The target is a response regulator receiver protein from Fibrisoma: MLHRNCPLIYVVDDDADDTYVLSVLFEENHKDCTVRFLKDGSDLMIRLTHSLDGRLPDLILLDLHMPILSGKEILQLLACDEQLRSIPVAVMSGSDEESVVKYCFQLGAAAFISKIKSYPQLVQAVDGLMKQCLFSTAD

The starting binder is a nanobody (VHH) of 116 residues: QVQLQESGGGLVQPGGSLRLSCAASGDIFSILRMGWYRQSPGKQRELVATIQVWDPTGHVYSVKGRFTISRENAKNAWYLQMNSLKPEDTGVYYCHALSVRKRQSWGQGTQVTVSS

Folding the sequences together gives this model.
């Protein structure tokens, strides 16, 4: 069976190298997940508001620095919608400065992952986040 | 649900230190992030420190310098170490937990007063 109640993950990032790394990470470590790679916030909002996957994602990995509609603006938009605000968003950024991290959490991000991690560290962080977000949905 | 109980607030002189404690109970394995917020008179509640409980590769603290968040050895307790305190740090400090599905839990708050 190709369709299940498998976790649905949206990755919003316009950088081809970053999305390639994440695609390999998910393919090697989380084969039971459905992962959608989205280039920008407009594509994300269209998918969410029109329910193009028939359900909301269980987790959004959101790049902070994108042209046109920034990750900060996307966090604000999600927070204003009663149904969308419950979706956990992990912000991914090439900067881990304290002010950036604090600001993301003030905007409602559930988690922050630095892109400067080595690949093994990134695998560990994503695995930890997935276990915490997805295994604790049994209520 | 997660239940949070703060302690350790009080009166301290400028330049002093204070350690706040937060004990968590209930559905603690659902917690994604623990944090401390403060509310000064006439101002909005603001985040002062946070820790991602799920991330073994690095504990991300949103506030560094004078305030440090830490966890007691595999316990359900978190601490805010506050050093070099200033009168501007006066306020009510709240422990906060963000759980899966973005459920939030708040403590009742503990007063910190920095005054000569």
């Amino acid at each position: 069976m190709l369709h299940r109640n498998c976790p649905l993950i949206y990755v919003v990032d316009d950088d081809a190298d970053d999305t390639y790394v994440l695609s390999v990470l998910f393919e090697e470590n989380h084969k039971d997940c459905t992962v959608r790679f989205l280039k920008d916030g407009s594509d994300l909002m269209i998918r969410l508001t029109h329910s193009l996957d028939g359900r909301l994602p269980d987790l959004i990995l959101l790049d902070l620095h994108m042209p046109i509609l920034s990750g900060k603006e996307i966090l604000q938009l999600l927070a204003c919608d009663e149904q969308l605000r419950s979706i956990p968003v992990a912000v991914m950024s090439g900067s881990d400065e304290e002010s950036v991290v604090k600001y993301c959490f003030q905007l409602g991000a559930a988690a922050f992952i630095s892109k400067i991690k080595s690949y093994p560290q990134l695998v560990q962080a994503v695995d930890g986040l997935m276990k915490q977000c997805l295994f604790s949905t049994a209520d | 649900q997660v239940q949070l109980q703060e302690s350790g607030g009080g009166l301290v002189q400028p330049g002093g230190s204070l350690r706040l404690s937060c004990a968590a109970s209930g559905d603690i394995f659902s917690i994604l992030r623990m944090g401390w917020y403060r509310q000064s008179p006439g101002k909005q509640r603001e985040l002062v420190a946070t820790i991602q409980v799920w991330d073994p590769t690095g504990h991300v603290y949103s506030v560094k310098g004078r305030f440090t968040i830490s966890r007691e050895n595999a316990k359900n307790a978190w601490y805010l170490q506050m050093n070099s305190l200033k009168p501007e740090d006066t306020g009510v400090y709240y422990c906060h937990a963000l759980s899966v599905r973005k459920r939030q839990s708040w403590g009742q708050g503990t007063q910190v007063t920095v005054s000569s």

Residues are numbered sequentially along each chain, not by an antibody scheme. All structures here are computed, and so is every verdict on whether a swap strengthens, weakens or maintains binding; nothing is measured.

The site spans two helices on the target, one bearing Lys102 and Phe105 and the other Ala125, Leu129 and Gln132, along with the strand from Ala111 to Ile113 and nearby loops. The nanobody's CDR1 and CDR2 reach both helices, its framework meets the first, and CDR3 extends toward the target's Arg85 to Pro88 loop and Ser136. Each trial is compared with the parent sequence, meaning the best design so far.

## Trial 1: position 52

Swapping Gln52 to Leu in CDR2 is predicted to be harmful. The glutamine lies against the target's Phe105, Ala111 and Phe112 and hydrogen-bonds to the backbone of Phe112. Leucine is similar in size but has no polar tip, so it may leave that backbone without a partner. The variant cannot be placed reliably on the target, which keeps this explanation tentative. Gln52 stays.

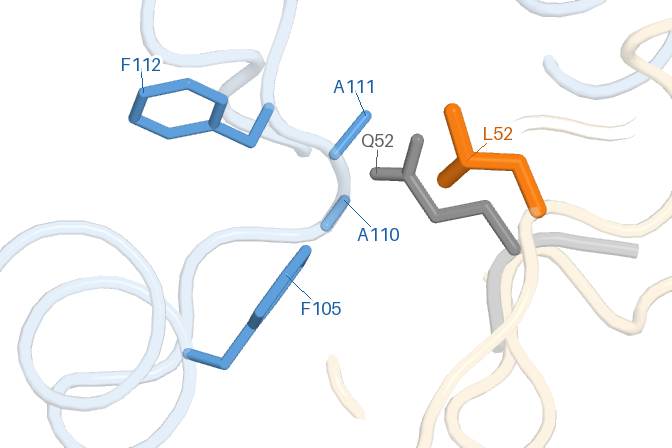
Gln52 to Leu near the target's Phe105, Ala111 and Phe112, with the old side chain in gray, the new one in orange and target residues in blue. The close-ups each come from a single predicted structure, whose polar contacts are dashed; the text goes by what most predictions agree on, which may be fewer bonds.

## Trial 2: positions 33, 50 and 100

With Arg33 to Tyr in CDR1, Thr50 to Phe in CDR2 and Val100 to Thr in CDR3, predicted affinity decreases. In the parent sequence, Arg33 and Thr50 both touch the target's Phe105, Arg33 hydrogen-bonds to its Ala109 backbone, and Val100 rests on its Cys133 and Ser136. The new rings might crowd Phe105, and threonine makes a nonpolar contact more polar. However, the binding geometry is uncertain and no single swap can be blamed. All are dropped.

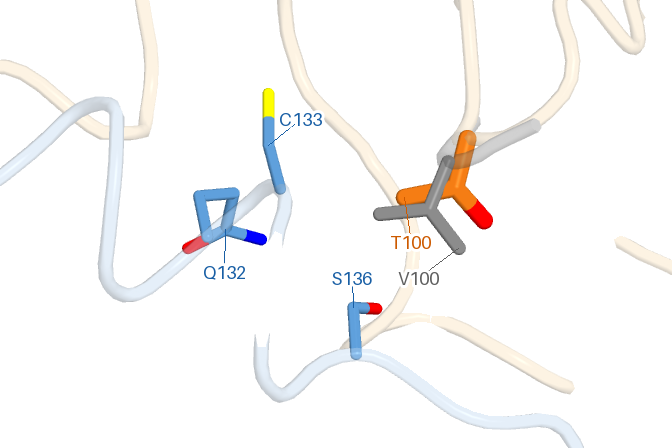
Val100 to Thr, with the target's Gln132, Cys133 and Ser136.

## Trial 3: position 29

Phe29 to Arg, in CDR1, is predicted to stabilize the complex. Both residues hydrogen-bond to the target's Gln132 through their backbone, but arginine also reaches its Phe135. A long, flexible side chain can lie against an aromatic ring while keeping its charge in water, which may suit this spot. Elsewhere, the binder's His59 gains a hydrogen bond to the target's Lys117. Arg29 enters the parent sequence.

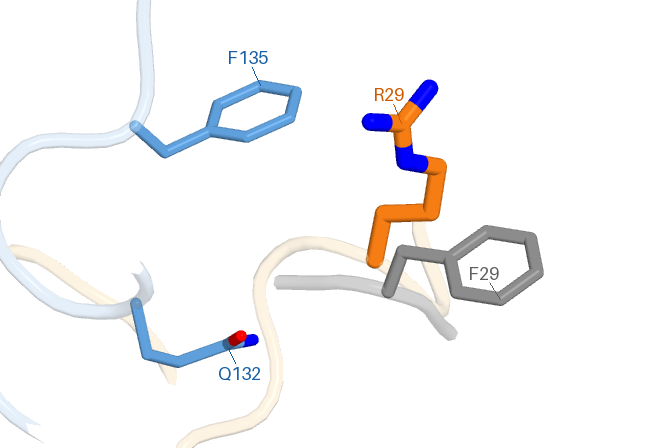
Phe29 to Arg, with the target's Gln132 and Phe135.

## Trial 4: position 33

Arg33 to Leu is predicted to be harmless, with no clear gain. Leucine keeps the contact with the target's Phe105 and exchanges the hydrogen bond to Ala109 for nonpolar contact with Ala110. The binder's Leu47 also reaches the target's Gln106, while its His59 loses the bond to Lys117. These gains and losses seem to cancel, and the parent sequence keeps Arg33.

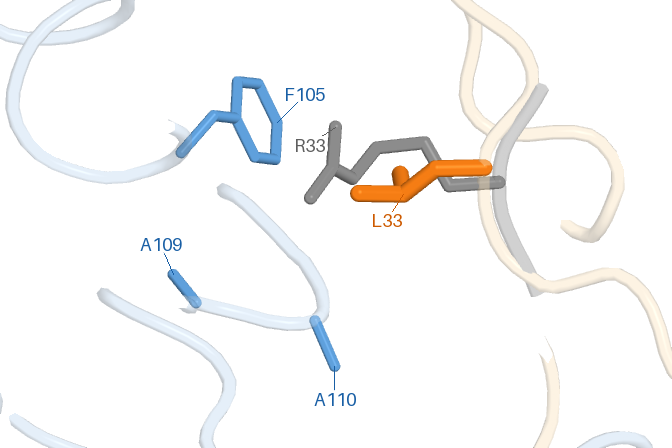
Arg33 to Leu, with the target's Phe105, Ala109 and Ala110.

## Trial 5: positions 98 and 102

Together, the CDR3 swaps Leu98 to Phe and Lys102 to Arg are predicted to be helpful. Phenylalanine covers the target's Ala110 as leucine did, but with a broader face. Arginine preserves the hydrogen bond to the target's Gly108 backbone and shifts from Ser86 and Pro88 onto Arg85. Either swap could be responsible, and both are carried forward.

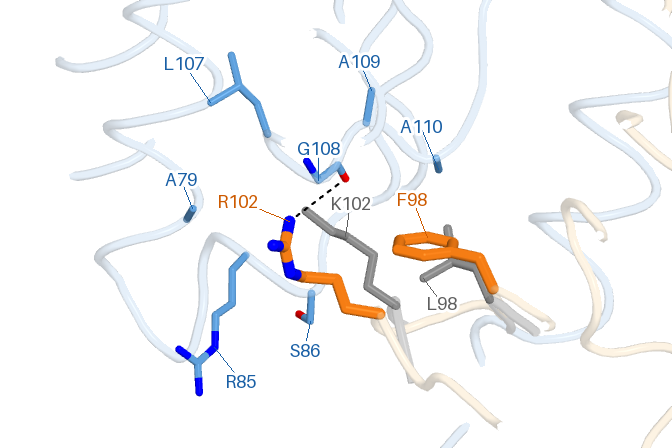
Leu98 to Phe and Lys102 to Arg, with target residues including Arg85, Ser86, Gly108 and Ala110.

## Trial 6: position 102

Predicted affinity decreases when Arg102 is swapped to Trp. The tryptophan touches the target's Arg85 and Gly108, but the hydrogen bond to the Gly108 backbone disappears. Lysine and arginine both make that bond, which suggests that a flexible chain with a donor at its tip suits this loop better than a rigid ring. Arg102 is retained.

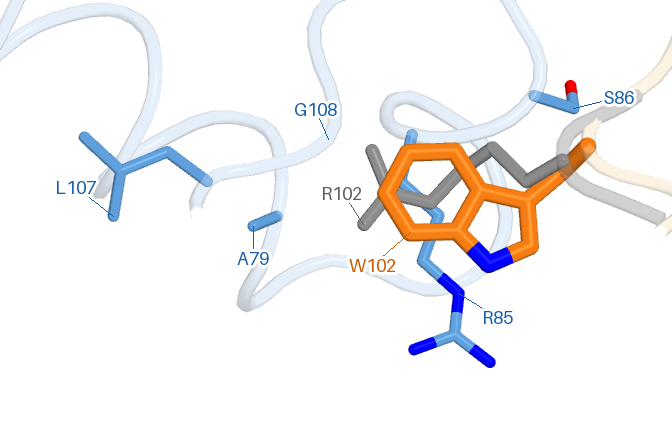
Arg102 to Trp, with target residues including Arg85, Ser86 and Gly108.

## Trial 7: positions 33, 100 and 103

The combination of Arg33 to Leu, Val100 to Met and Arg103 to Gly is predicted to stabilize the complex. Leu33 again sits on the target's Phe105 and Ala110. Where valine touched only the target's Ser136, the longer methionine also reaches Pro88 and Cys133. Gly103 gives up a salt bridge to the target's Asp139 and only grazes Ser86.

In the binder's framework, Tyr37 and Leu47 gain hydrogen bonds to the target's Phe105 and Gln106, respectively. Meanwhile, its Trp54 loses contact with Gln132 and its Arg102 with Arg85. Since Leu33 alone was neutral, the wider reach of methionine is a plausible source of the gain, though it is not isolated. All three swaps join the parent sequence.

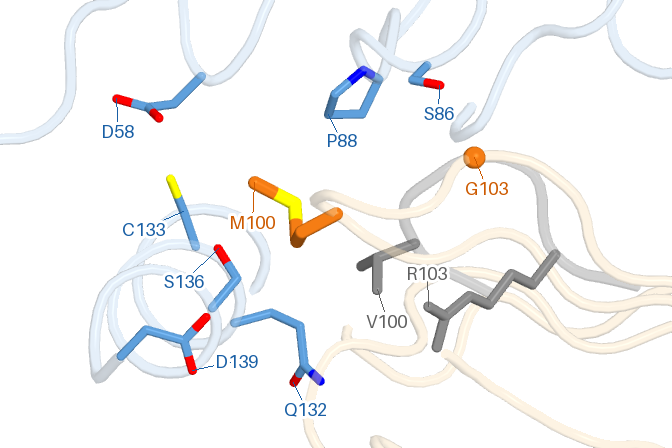
Val100 to Met and Arg103 to Gly, with target residues including Pro88, Cys133, Ser136 and Asp139.

## Trial 8: position 99

Ser99 to Gly, in CDR3, leaves predicted affinity about the same. Either residue merely brushes the target's Ser86, so the lost side chain has little direct role. Nearby, the binder's Phe98 picks up the target's Ile87, and its Arg101 exchanges contact with Ser136 for a salt bridge to Asp58. Ser99 remains.

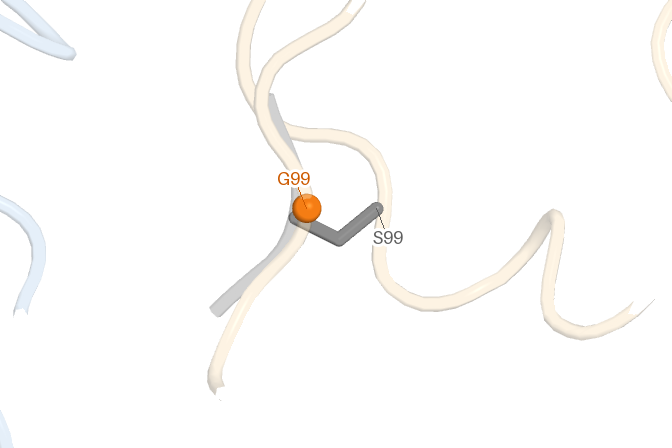
Ser99 to Gly, with no target residue near enough to be drawn.

## Trial 9: position 54

Trp54 to Met, in CDR2, is predicted to destabilize the complex severely. The tryptophan ring spans the target's Ala111, Ile113, Ala125, Gly128 and Leu129, a nonpolar patch between strand and helix. Methionine touches only Gly128 and Gln132. Small target residues leave room for a broad ring, and a slender chain probably cannot fill it. The binder's framework also loses its hydrogen bond to Phe105 and its contacts with the target's Lys102, and new CDR3 contacts do not compensate. Trp54 is kept.

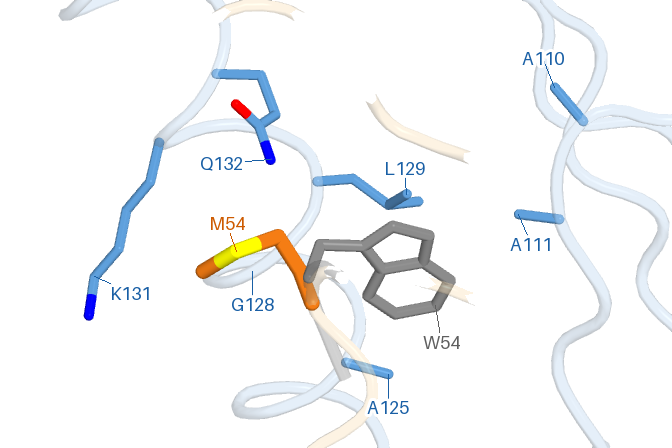
Trp54 to Met, with target residues including Ala111, Ala125, Gly128, Leu129 and Gln132.

## Trial 10: position 101

Swapping Arg101 to Asn in CDR3 is predicted to be very harmful. The arginine lies along the target's Ser136, hydrogen-bonds to its backbone and forms a salt bridge with Asp139. Asparagine is short and uncharged, so it is unlikely to do the same, although the variant gives no dependable model of the complex to confirm this. The swap is discarded.

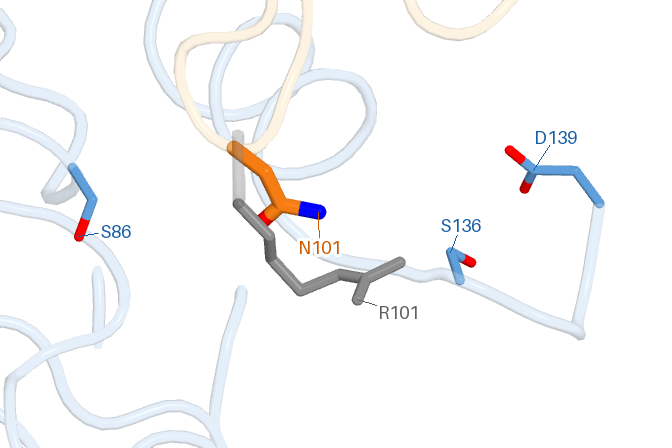
Arg101 to Asn, with the target's Ser86, Ser136 and Asp139.

## Trial 11: positions 32, 99 and 102

Leu32 to Ala in CDR1, combined with Ser99 to Gly and Arg102 to Tyr, is predicted to destabilize the complex. Alanine loses leucine's contact with the target's Gln132 and scarcely reaches Ala110. Gly99 makes no lasting contact, and Tyr102 only skims the target's Ser86, as Arg102 now does. The binder's Met100 and Arg101 both lose their packing against Ser136, though its Trp54 regains Gln132. With Gly99 neutral alone, the loss of bulk at position 32 is a reasonable suspect, but tyrosine may contribute. None is adopted.

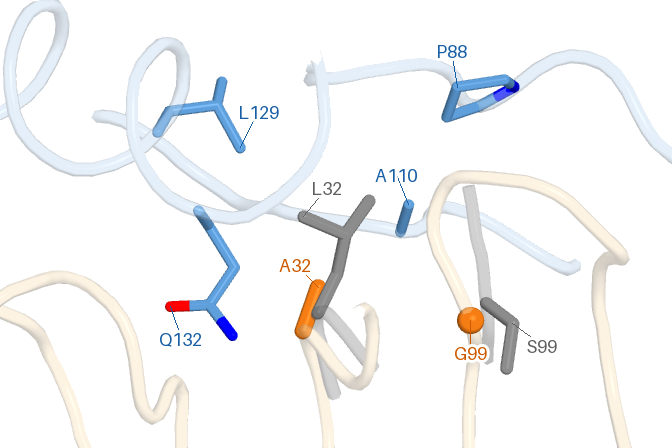
Leu32 to Ala and Ser99 to Gly, with the target's Pro88, Ala110, Leu129 and Gln132.

## Trial 12: position 29

For Arg29 to Ser, predicted affinity decreases. At this stage arginine has only light contact with the target's Gln132 and Phe135, and serine keeps just the touch on Gln132. The binder's Arg101 also stops packing against Ser136. Such faint contacts explain little, though both phenylalanine and serine fare worse than arginine here, hinting that reach or positive charge matters. Arg29 stays.

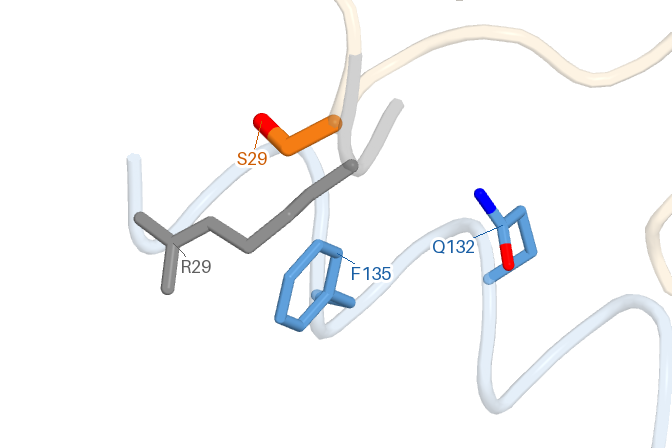
Arg29 to Ser, with the target's Gln132 and Phe135.

## Trial 13: position 101

Arg101 to Gln is predicted to be harmful. Glutamine loses the hold on the target's Ser136 and the salt bridge to Asp139, leaving a marginal contact with Thr137. The penalty is smaller than with the shorter asparagine, but neither amide replaces arginine. Both length and charge probably count, and the parent sequence is unchanged.

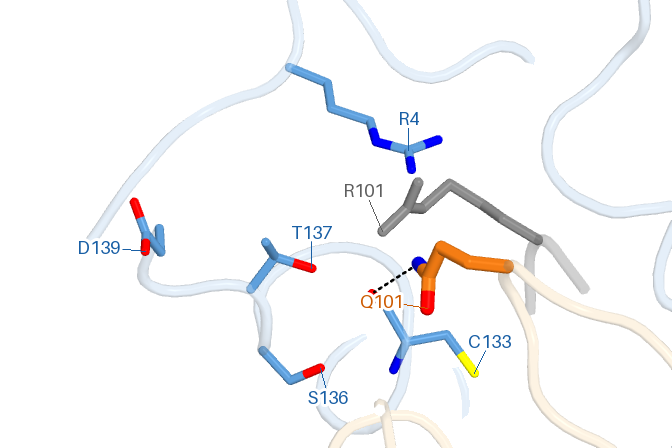
Arg101 to Gln, with target residues including Ser136, Thr137 and Asp139.

## Trial 14: positions 33 and 103

Predicted affinity decreases sharply with Leu33 to Val and Gly103 to Asn. The shorter valine may fail to span the target's Phe105 and Ala110 as leucine does. Gly103 hardly meets the target, but replacing a glycine can restrict the shape of a loop. The variant's placement is too uncertain to check either idea, and both swaps are dropped.

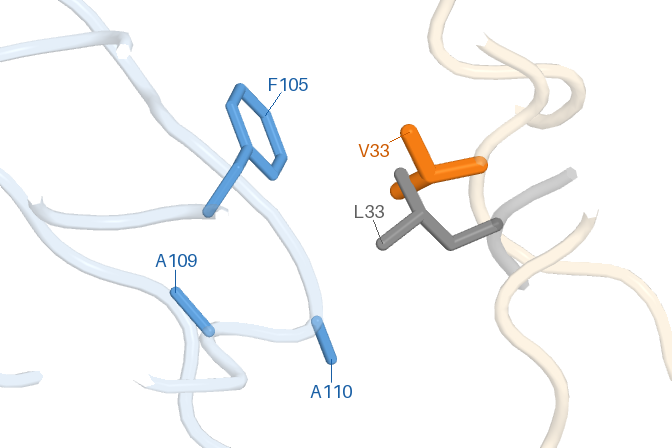
Leu33 to Val, with the target's Phe105, Ala109 and Ala110.

## Trial 15: position 99

Ser99 to Glu is predicted to be helpful. Like serine, glutamate only brushes the target's Ser86, while the binder's Arg101 gains a salt bridge to the target's Asp58. The glutamate may help arrange CDR3, but the same bridge appeared with Gly99 without benefit, so the contacts do not fully explain the gain. Glu99 is carried forward.

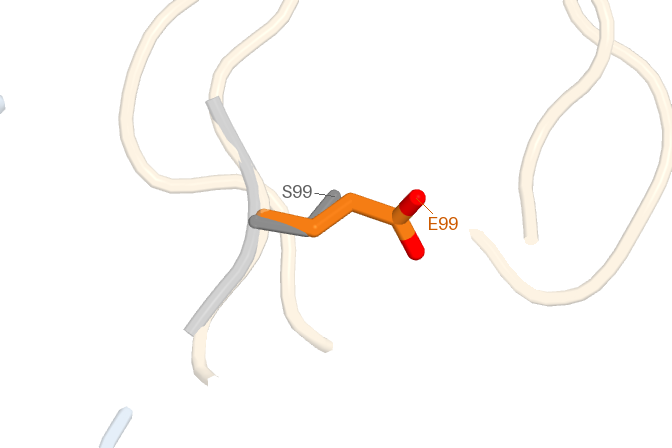
Ser99 to Glu, with no target residue close enough to be shown.

## What the target wants

The best design overall comes from trial 15: QVQLQESGGGLVQPGGSLRLSCAASGDIRSILLMGWYRQSPGKQRELVATIQVWDPTGHVYSVKGRFTISRENAKNAWYLQMNSLKPEDTGVYYCHAFEMRRGQSWGQGTQVTVSS

It carries Phe29 to Arg, Arg33 to Leu, Leu98 to Phe, Ser99 to Glu, Val100 to Met, Lys102 to Arg and Arg103 to Gly. Its predicted binding is far better than that of the starting nanobody, and its interface is modelled with confidence.

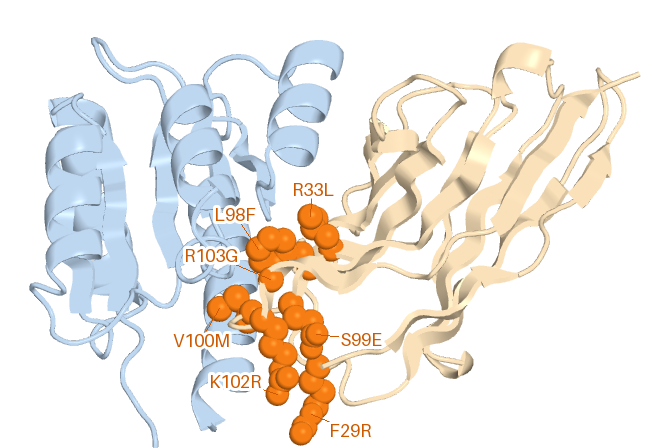
The final complex, with the target in pale blue, the binder in pale orange and side chains that differ from the start as orange spheres.

The predictions favor a broad aromatic ring at binder position 54, over the target's patch from Ala111 to Leu129, and a glutamine at 52 that can hydrogen-bond to the Phe112 backbone. At 101 they favor arginine, whose long, charged side chain can reach the target's Ser136 and either Asp139 or Asp58.

Around these anchors, the binder's Leu32, Leu33, Phe98 and Met100 cover the target's Pro88, Phe105, Ala110, Gln132 and Cys133, though support for each comes from combined swaps. The framework's Tyr37, Glu46 and Leu47 engage the target helix from Lys102 to Gln106, but are not varied. Arg29 and Glu99 are favored despite little direct contact.

The predictions argue against a slimmer side chain at binder position 54, leucine at 52, neutral amides at 101, serine at 29 and tryptophan at 102. Less certainly, they also disfavor shortening the leucines at 32 and 33 or crowding the target's Phe105 with new rings.